# Edits to a minibinder against a DUF2259 domain-containing protein

The target was a DUF2259 domain-containing protein from a Bacillota bacterium.

Target sequence: MKKILLFLFLFSGFCIPRVQANLASQYQFTGFSSDGRYAALEYWGVADGSGFPYIALMIFDFQDNVFPEPLFFKMDQSRDDLGEEAAYGHMRELYHGEIESILQKYCIYRLNRGLIIYQREESDFPVTGLEFKVKEKRISLRFEEYPGEISFYDMFTPSSFKLFTGLEGKERLVYAHTAAQEVHEFKFNYELRQVIVFDKTLMALFTHQIPGFEGPDTVPVILGDIFPVSLSGKETGDDSL

Starting binder: GYDELLELDMDDPKDREKLEKAYQEALDRVEEKVKDPKKAEMYKKRLMMFRLMFRETNEPIDKKESVSYLKKLMKKVD

All structures and outcomes described here were predicted by a model, and none was measured.

## Ile61→Leu and Asp62→Glu

In the binder's fourth helix, Ile61 rested against the target's Phe52, Lys74 and Asp76, while Asp62 grazed the target's His184. The variant was level with the starting design by the score and was not kept. Leu61 had the same partners, and the longer Glu62 packed against His184. Both edits preserved the side chain's character, which probably explains the tie.

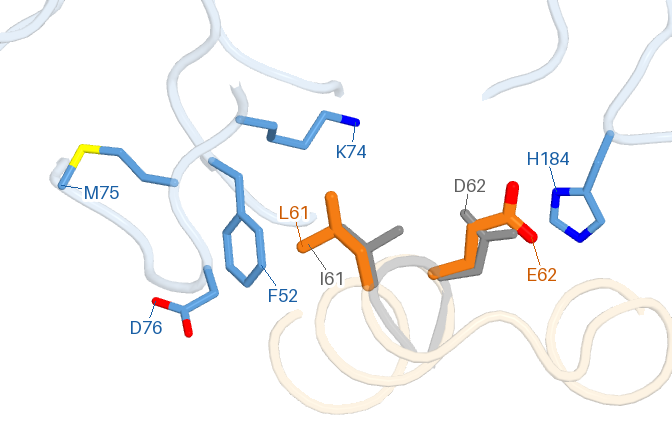
Ile61→Leu and Asp62→Glu near the target's Phe52, Lys74, Asp76 and His184, with old side chains gray, new ones orange and target residues blue. Each close-up shows one of several predicted models, with close polar atoms joined by dashes; the text counts only contacts that most of the models share.

## Arg46→Phe and Phe50→Met

In the binder's third helix, Arg46 formed a salt bridge with the target's Glu214, and Phe50 only brushed the target's Phe213. By the score, this variant was far inferior. It could not be placed on the target with confidence, so its contacts are unknown. Phenylalanine cannot form a salt bridge, but either edit could have been responsible.

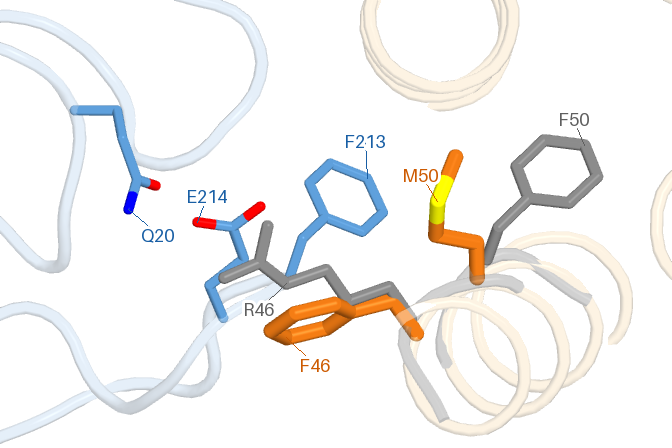
Arg46→Phe and Phe50→Met laid onto the earlier design's pose, near the target's Phe213 and Glu214.

## Met49→Trp and Thr57→Leu

The binder's Met49, in helix 3, lay against the target's Met155, Phe156 and Phe213; Thr57, in the following loop, touched the target's His184. The pair proved inferior by the score. The binder shifted, Trp49 lost Phe213, and Leu57 found no steady partner. A bulky, rigid ring may fit this hydrophobic patch less well than flexible methionine, though it was not tested alone.

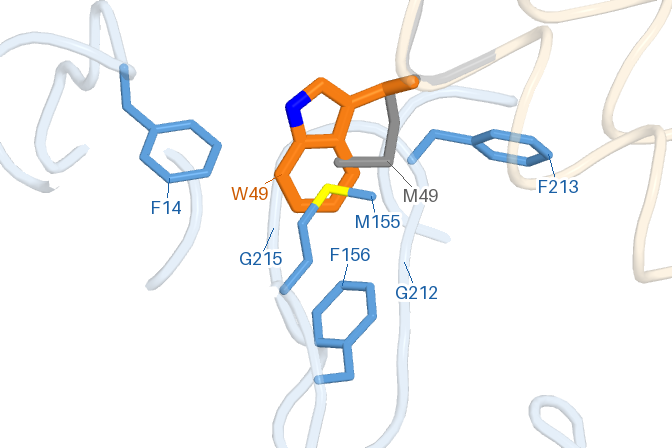
Met49→Trp near the target's Met155, Phe156 and Phe213, with the old binder laid onto the new pose.

## Glu56→Ser and Ser68→His

Glu56, at the end of the binder's helix 3, packed against the target's Phe152 and Val183. Ser68, in helix 4, touched the target's Phe52. This variant was superior by the score and became the best design so far.

Ser56 sat against the target's His184. His68 kept Phe52, reached the target's Ser50 and Ser78, and hydrogen-bonded to the Ser50 backbone. Helix 3 exchanged several contacts, and the binder's Lys45 gained a salt bridge with the target's Asp154. Removing a charge from a hydrophobic surface and extending the reach of position 68 could both have helped.

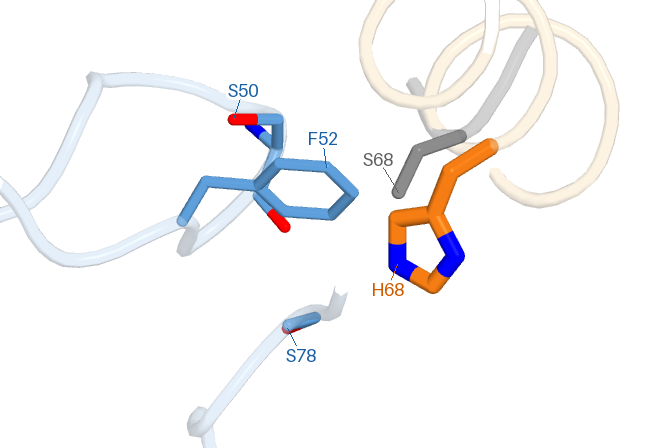
Ser68→His with the target's Ser50, Phe52 and Ser78.

## Glu65→Ser

The binder's Glu65, in helix 4, formed a salt bridge with the target's Lys74, hydrogen-bonded to its Ser50 and touched its Phe52 and Phe213. Serine here was inferior by the score to the best design so far. It still touched Phe52 and hydrogen-bonded to Lys74, but the salt bridge and the Ser50 bond disappeared. A short, neutral side chain apparently could not replace a carboxylate serving both partners.

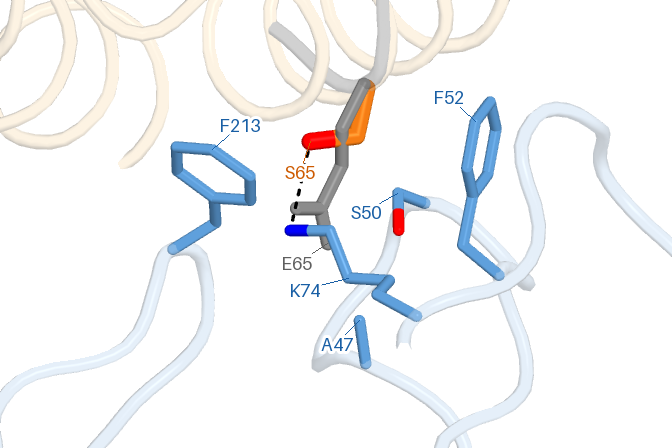
Glu65→Ser among the target's Ser50, Phe52, Lys74 and Phe213.

## Lys72→Leu

Further along helix 4, the binder's Lys72 hydrogen-bonded to the backbone of the target's Gly49 and paired with the target's Asp80. The edit gave a design inferior by the score. Leu72 scarcely reached Gly49, and salt bridges from the binder's Lys45 and Asp62 were also lost. This polar spot probably needs a hydrogen-bond donor, which leucine's side chain lacks.

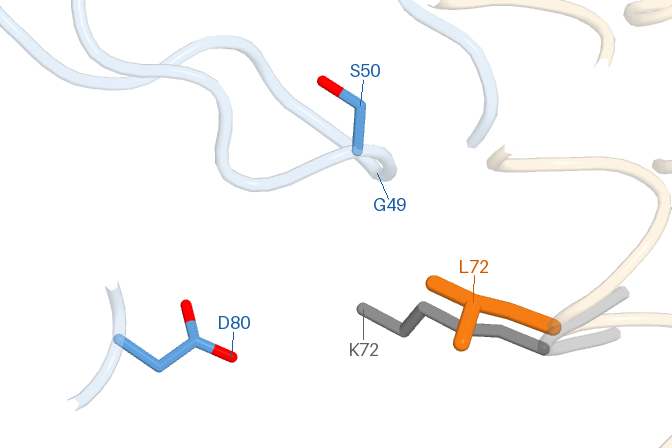
Lys72→Leu near the target's Gly49, Ser50 and Asp80.

## Met53→Phe

Met53, in the binder's helix 3, lay along the target's Pro211, Gly212 and Phe213. By the score, phenylalanine was superior, and the edit was carried forward. Phe53 kept those partners and added the target's His184, although the binder's Ser66 lost touch with Phe213. The broad, flat ring likely covered the surface between His184 and Phe213 more fully.

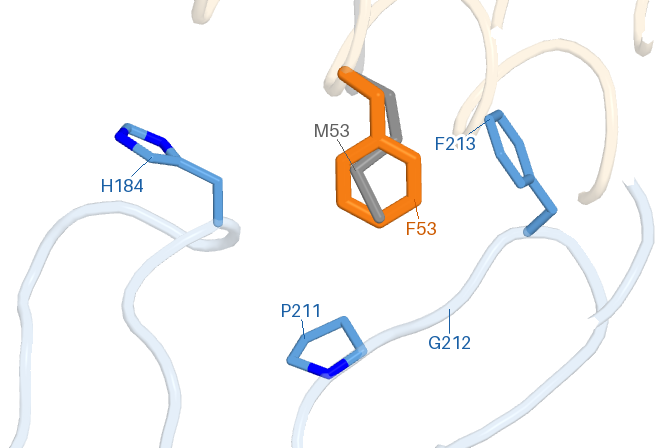
Met53→Phe with the target's His184, Pro211, Gly212 and Phe213.

## Leu52→Ile

The binder's neighboring Leu52 packed against the target's Val183. The isoleucine variant was superior by the score and took over as the best design so far. Ile52 touched the target's Phe152 and His184 as well as Val183. The binder's Met49 moved from the target's Met155 to Val183, and His68 lost its backbone hydrogen bond. Since the two isomers are equal in size, the gain probably came from shape, with isoleucine branching closer to the backbone.

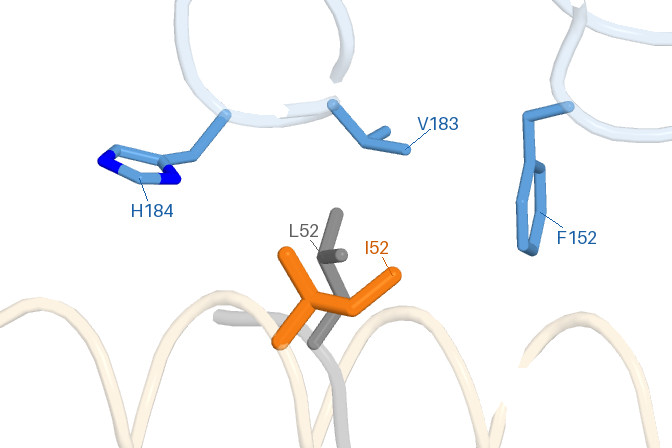
Leu52→Ile with the target's Phe152, Val183 and His184.

## Phe50→Lys

The binder's Phe50, in helix 3, made only glancing contact with the target's Phe213. This edit left the design far inferior by the score. Lys50 did pack against Phe213, but the binder's Met48, Ile52 and Phe53 each lost a contact. Its own contacts do not explain so large a drop. Phe50 may instead support the binder's fold and hold helix 3 in position.

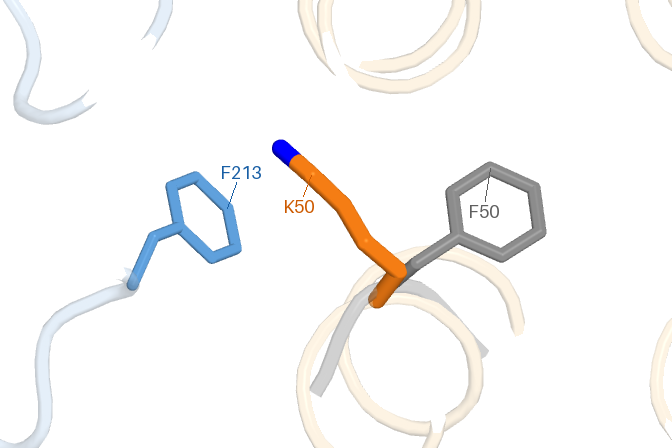
Phe50→Lys beside the target's Phe213.

## Lys72→Glu

In the best design so far, the binder's Lys72 still hydrogen-bonded to the backbone of the target's Gly49. Reversing its charge was inferior by the score. Glu72 had no stable contact, and the binder's His68 lost the target's Ser78. Like leucine, glutamate cannot donate a side-chain hydrogen bond to a backbone carbonyl, which may explain both results.

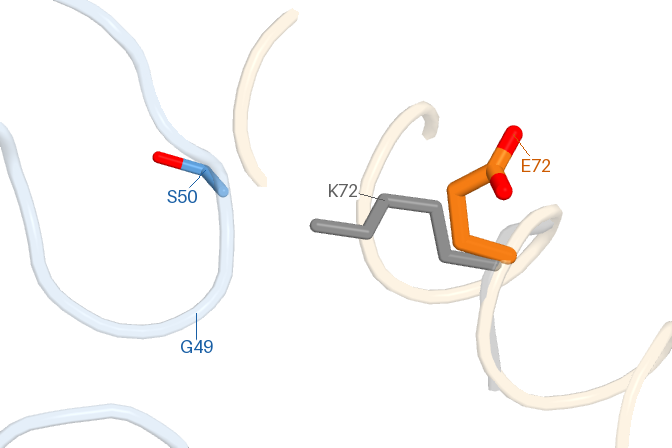
Lys72→Glu near the target's Gly49 and Ser50.

## Glu65→Asp

This edit shortened the binder's Glu65, which linked the target's Ser50 and Lys74 and touched its Phe52 and Phe213. The score could not separate the variant from the best design so far, and glutamate stayed. Asp65 lost Phe213 but retained both the hydrogen bond and the salt bridge. Taken with the serine result, this suggests that the carboxylate mattered more than its reach.

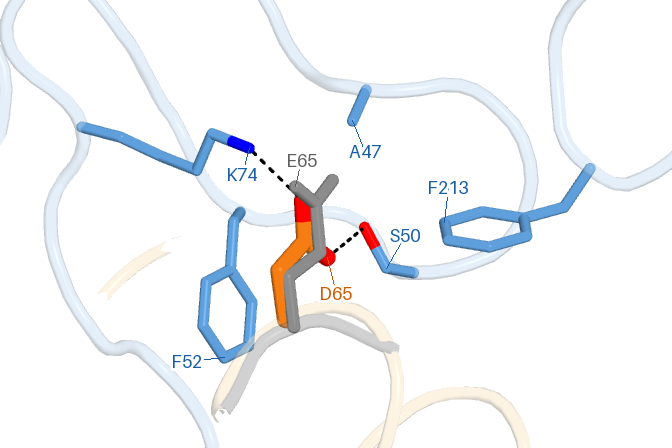
Glu65→Asp among the target's Ser50, Phe52, Lys74 and Phe213.

## Tyr69→Asp

Tyr69, in the binder's helix 4, packed against the target's Gly49, Ser50, Phe213 and Glu214, and hydrogen-bonded to Glu214. Aspartate was far inferior by the score. It still touched Gly49 and Phe213 and bonded to the Ser50 backbone, but no longer met Glu214. The likely costs were the missing ring, the lost Glu214 bond and a negative charge in an already acidic neighborhood.

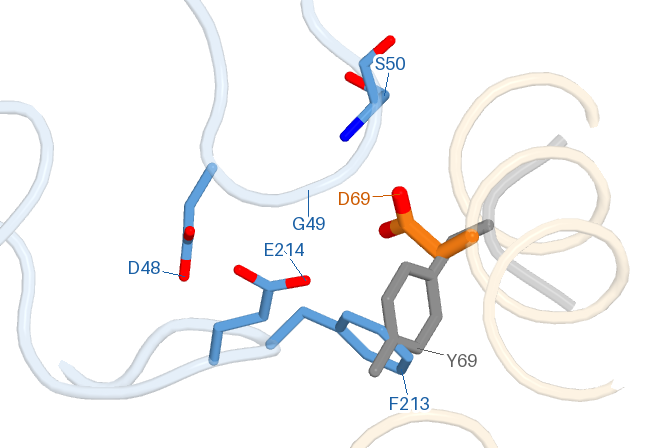
Tyr69→Asp with the target's Asp48, Gly49, Ser50, Phe213 and Glu214.

## Ser66→Asp and Tyr69→Phe

The binder's Ser66, in helix 4, was again resting on the target's Phe213, a turn from Tyr69 and its hydrogen bond to the target's Glu214. Together, the edits were far inferior by the score. Phe69 kept most of the packing but lacked that bond, and Asp66 hardly met Phe213. Both replacements of Tyr69 had thus lost the Glu214 bond, although here a new charge near Phe213 could also have been costly.

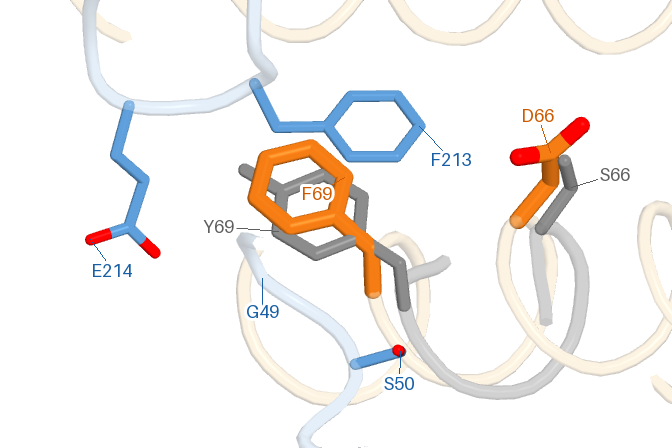
Ser66→Asp and Tyr69→Phe near the target's Gly49, Ser50, Phe213 and Glu214.

## Phe50→Gly and His68→Asn

The binder's Phe50 skimmed the target's Phe213, while His68 lay across the target's Ser50, Phe52 and Ser78. The result was far inferior by the score. Asn68 touched only Phe52, and the binder's Lys45, Met48 and Met49 each lost a contact. Glycine tends to destabilize helices and removes any support the Phe50 ring provided, but its effect cannot be separated from that of Asn68.

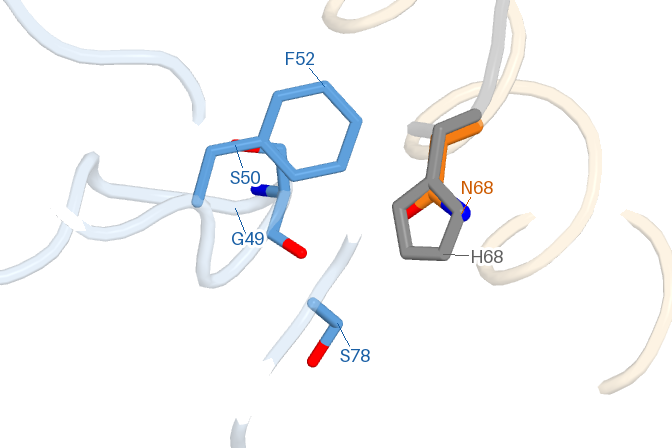
His68→Asn near the target's Ser50, Phe52 and Ser78.

## Ile61→Thr and Glu65→Arg

The binder's Ile61 packed against the target's Phe52, Lys74 and Asp76, and Glu65 bonded to the target's Ser50 and Lys74. By the score, the variant was inferior. Thr61 touched only the target's Gln77, while Arg65 lay against the target's Phe52 and Met75. Lys74 lost its salt bridges to both binder positions 62 and 65. Charge repulsion is a plausible cause, as is the smaller hydrophobic surface at 61.

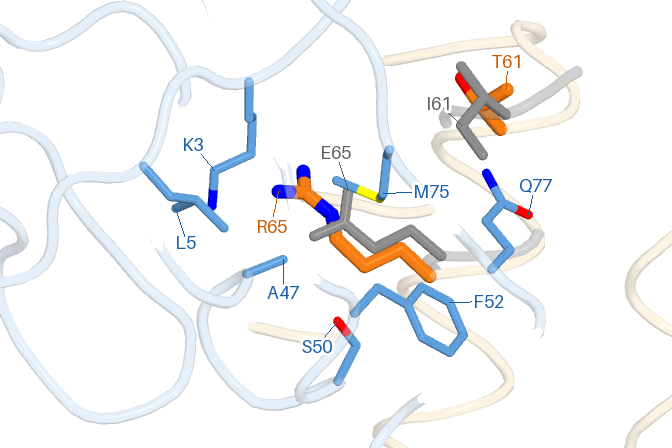
Ile61→Thr and Glu65→Arg near the target's Ser50, Phe52, Met75 and Gln77.

## Lys45→Ala and His68→Tyr

Lys45, in the binder's helix 3, touched the target's Tyr153 and Met155 and paired with its Asp154; His68 spanned the target's Ser50, Phe52 and Ser78. This combination ranked as inferior by the score. Ala45 kept only Tyr153, and Tyr68 lost Ser78. The binder shifted, and its Arg46 lost the salt bridge to the target's Glu214. The missing charge, the larger ring or both may have unsettled the pose.

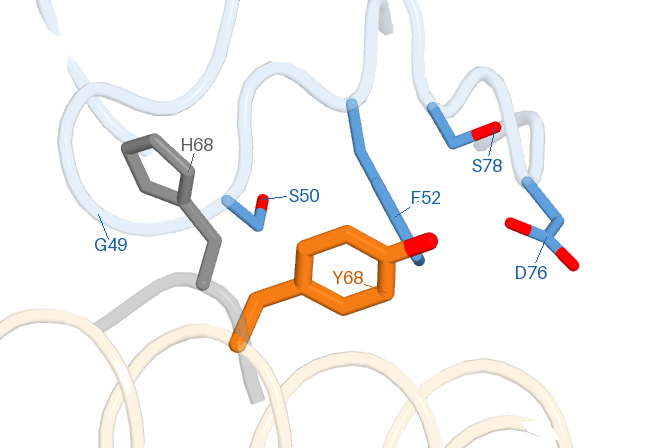
His68→Tyr near the target's Ser50, Phe52 and Ser78, with the old binder laid onto the new pose.

## His68→Ala

Here the binder's His68, with its contacts to the target's Ser50, Phe52 and Ser78, was edited alone. Alanine was inferior by the score. It reached only Phe52, and a new hydrogen bond from the binder's Lys72 to the Ser50 backbone evidently did not compensate. Histidine therefore seems to contribute in its own right, perhaps because it alone of the residues tried here reached Ser78.

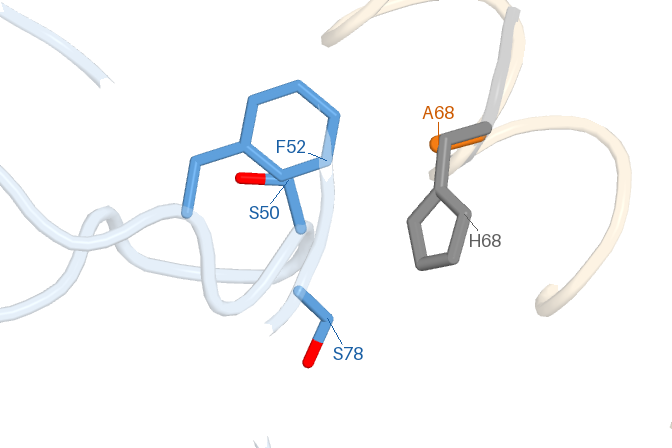
His68→Ala with the target's Ser50, Phe52 and Ser78.

## The final design and what the target favors

The best design overall carried Leu52→Ile, Met53→Phe, Glu56→Ser and Ser68→His. It was far superior to the starting design by the score, and its interface was predicted with confidence.

Final binder: GYDELLELDMDDPKDREKLEKAYQEALDRVEEKVKDPKKAEMYKKRLMMFRIFFRSTNEPIDKKESVHYLKKLMKKVD

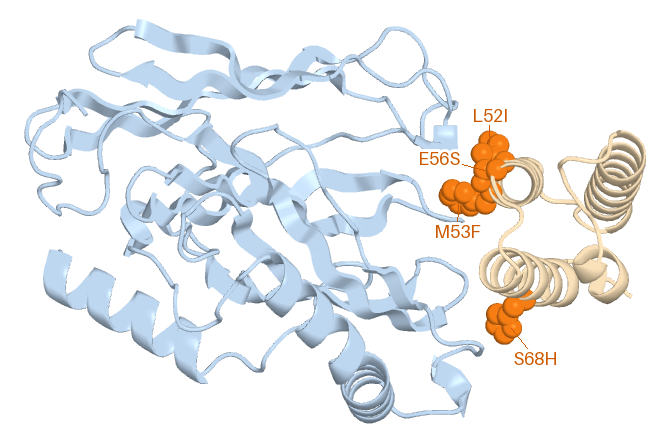
The final complex, with the target pale blue, the binder pale orange and the side chains that differ from the start as orange spheres.

On the binder's helix 3, the predictions favor well-fitted hydrophobic side chains against the target's Phe152, Val183, His184 and Phe213: isoleucine at 52, phenylalanine at 53 and probably methionine at 49. Lys45 and Arg46 complement the target's Asp154 and Glu214, and serine at 56 sits against His184, though none of these three was edited alone.

On helix 4, they favor a branched hydrophobic residue at 61, an acid at 65 for the target's Lys74 and Ser50, and histidine at 68 across its Ser50, Phe52 and Ser78. Position 69 appears to need tyrosine's ring and probably its hydroxyl for the target's Glu214, and position 72 a donor such as lysine for the target's Gly49 backbone.

The predictions argue against removing the acid at 65, shrinking His68, putting leucine or glutamate at 72, or replacing Tyr69. They also favor leaving the binder's Phe50 alone: it hardly touched the target, yet every variant that changed it was far inferior by the score.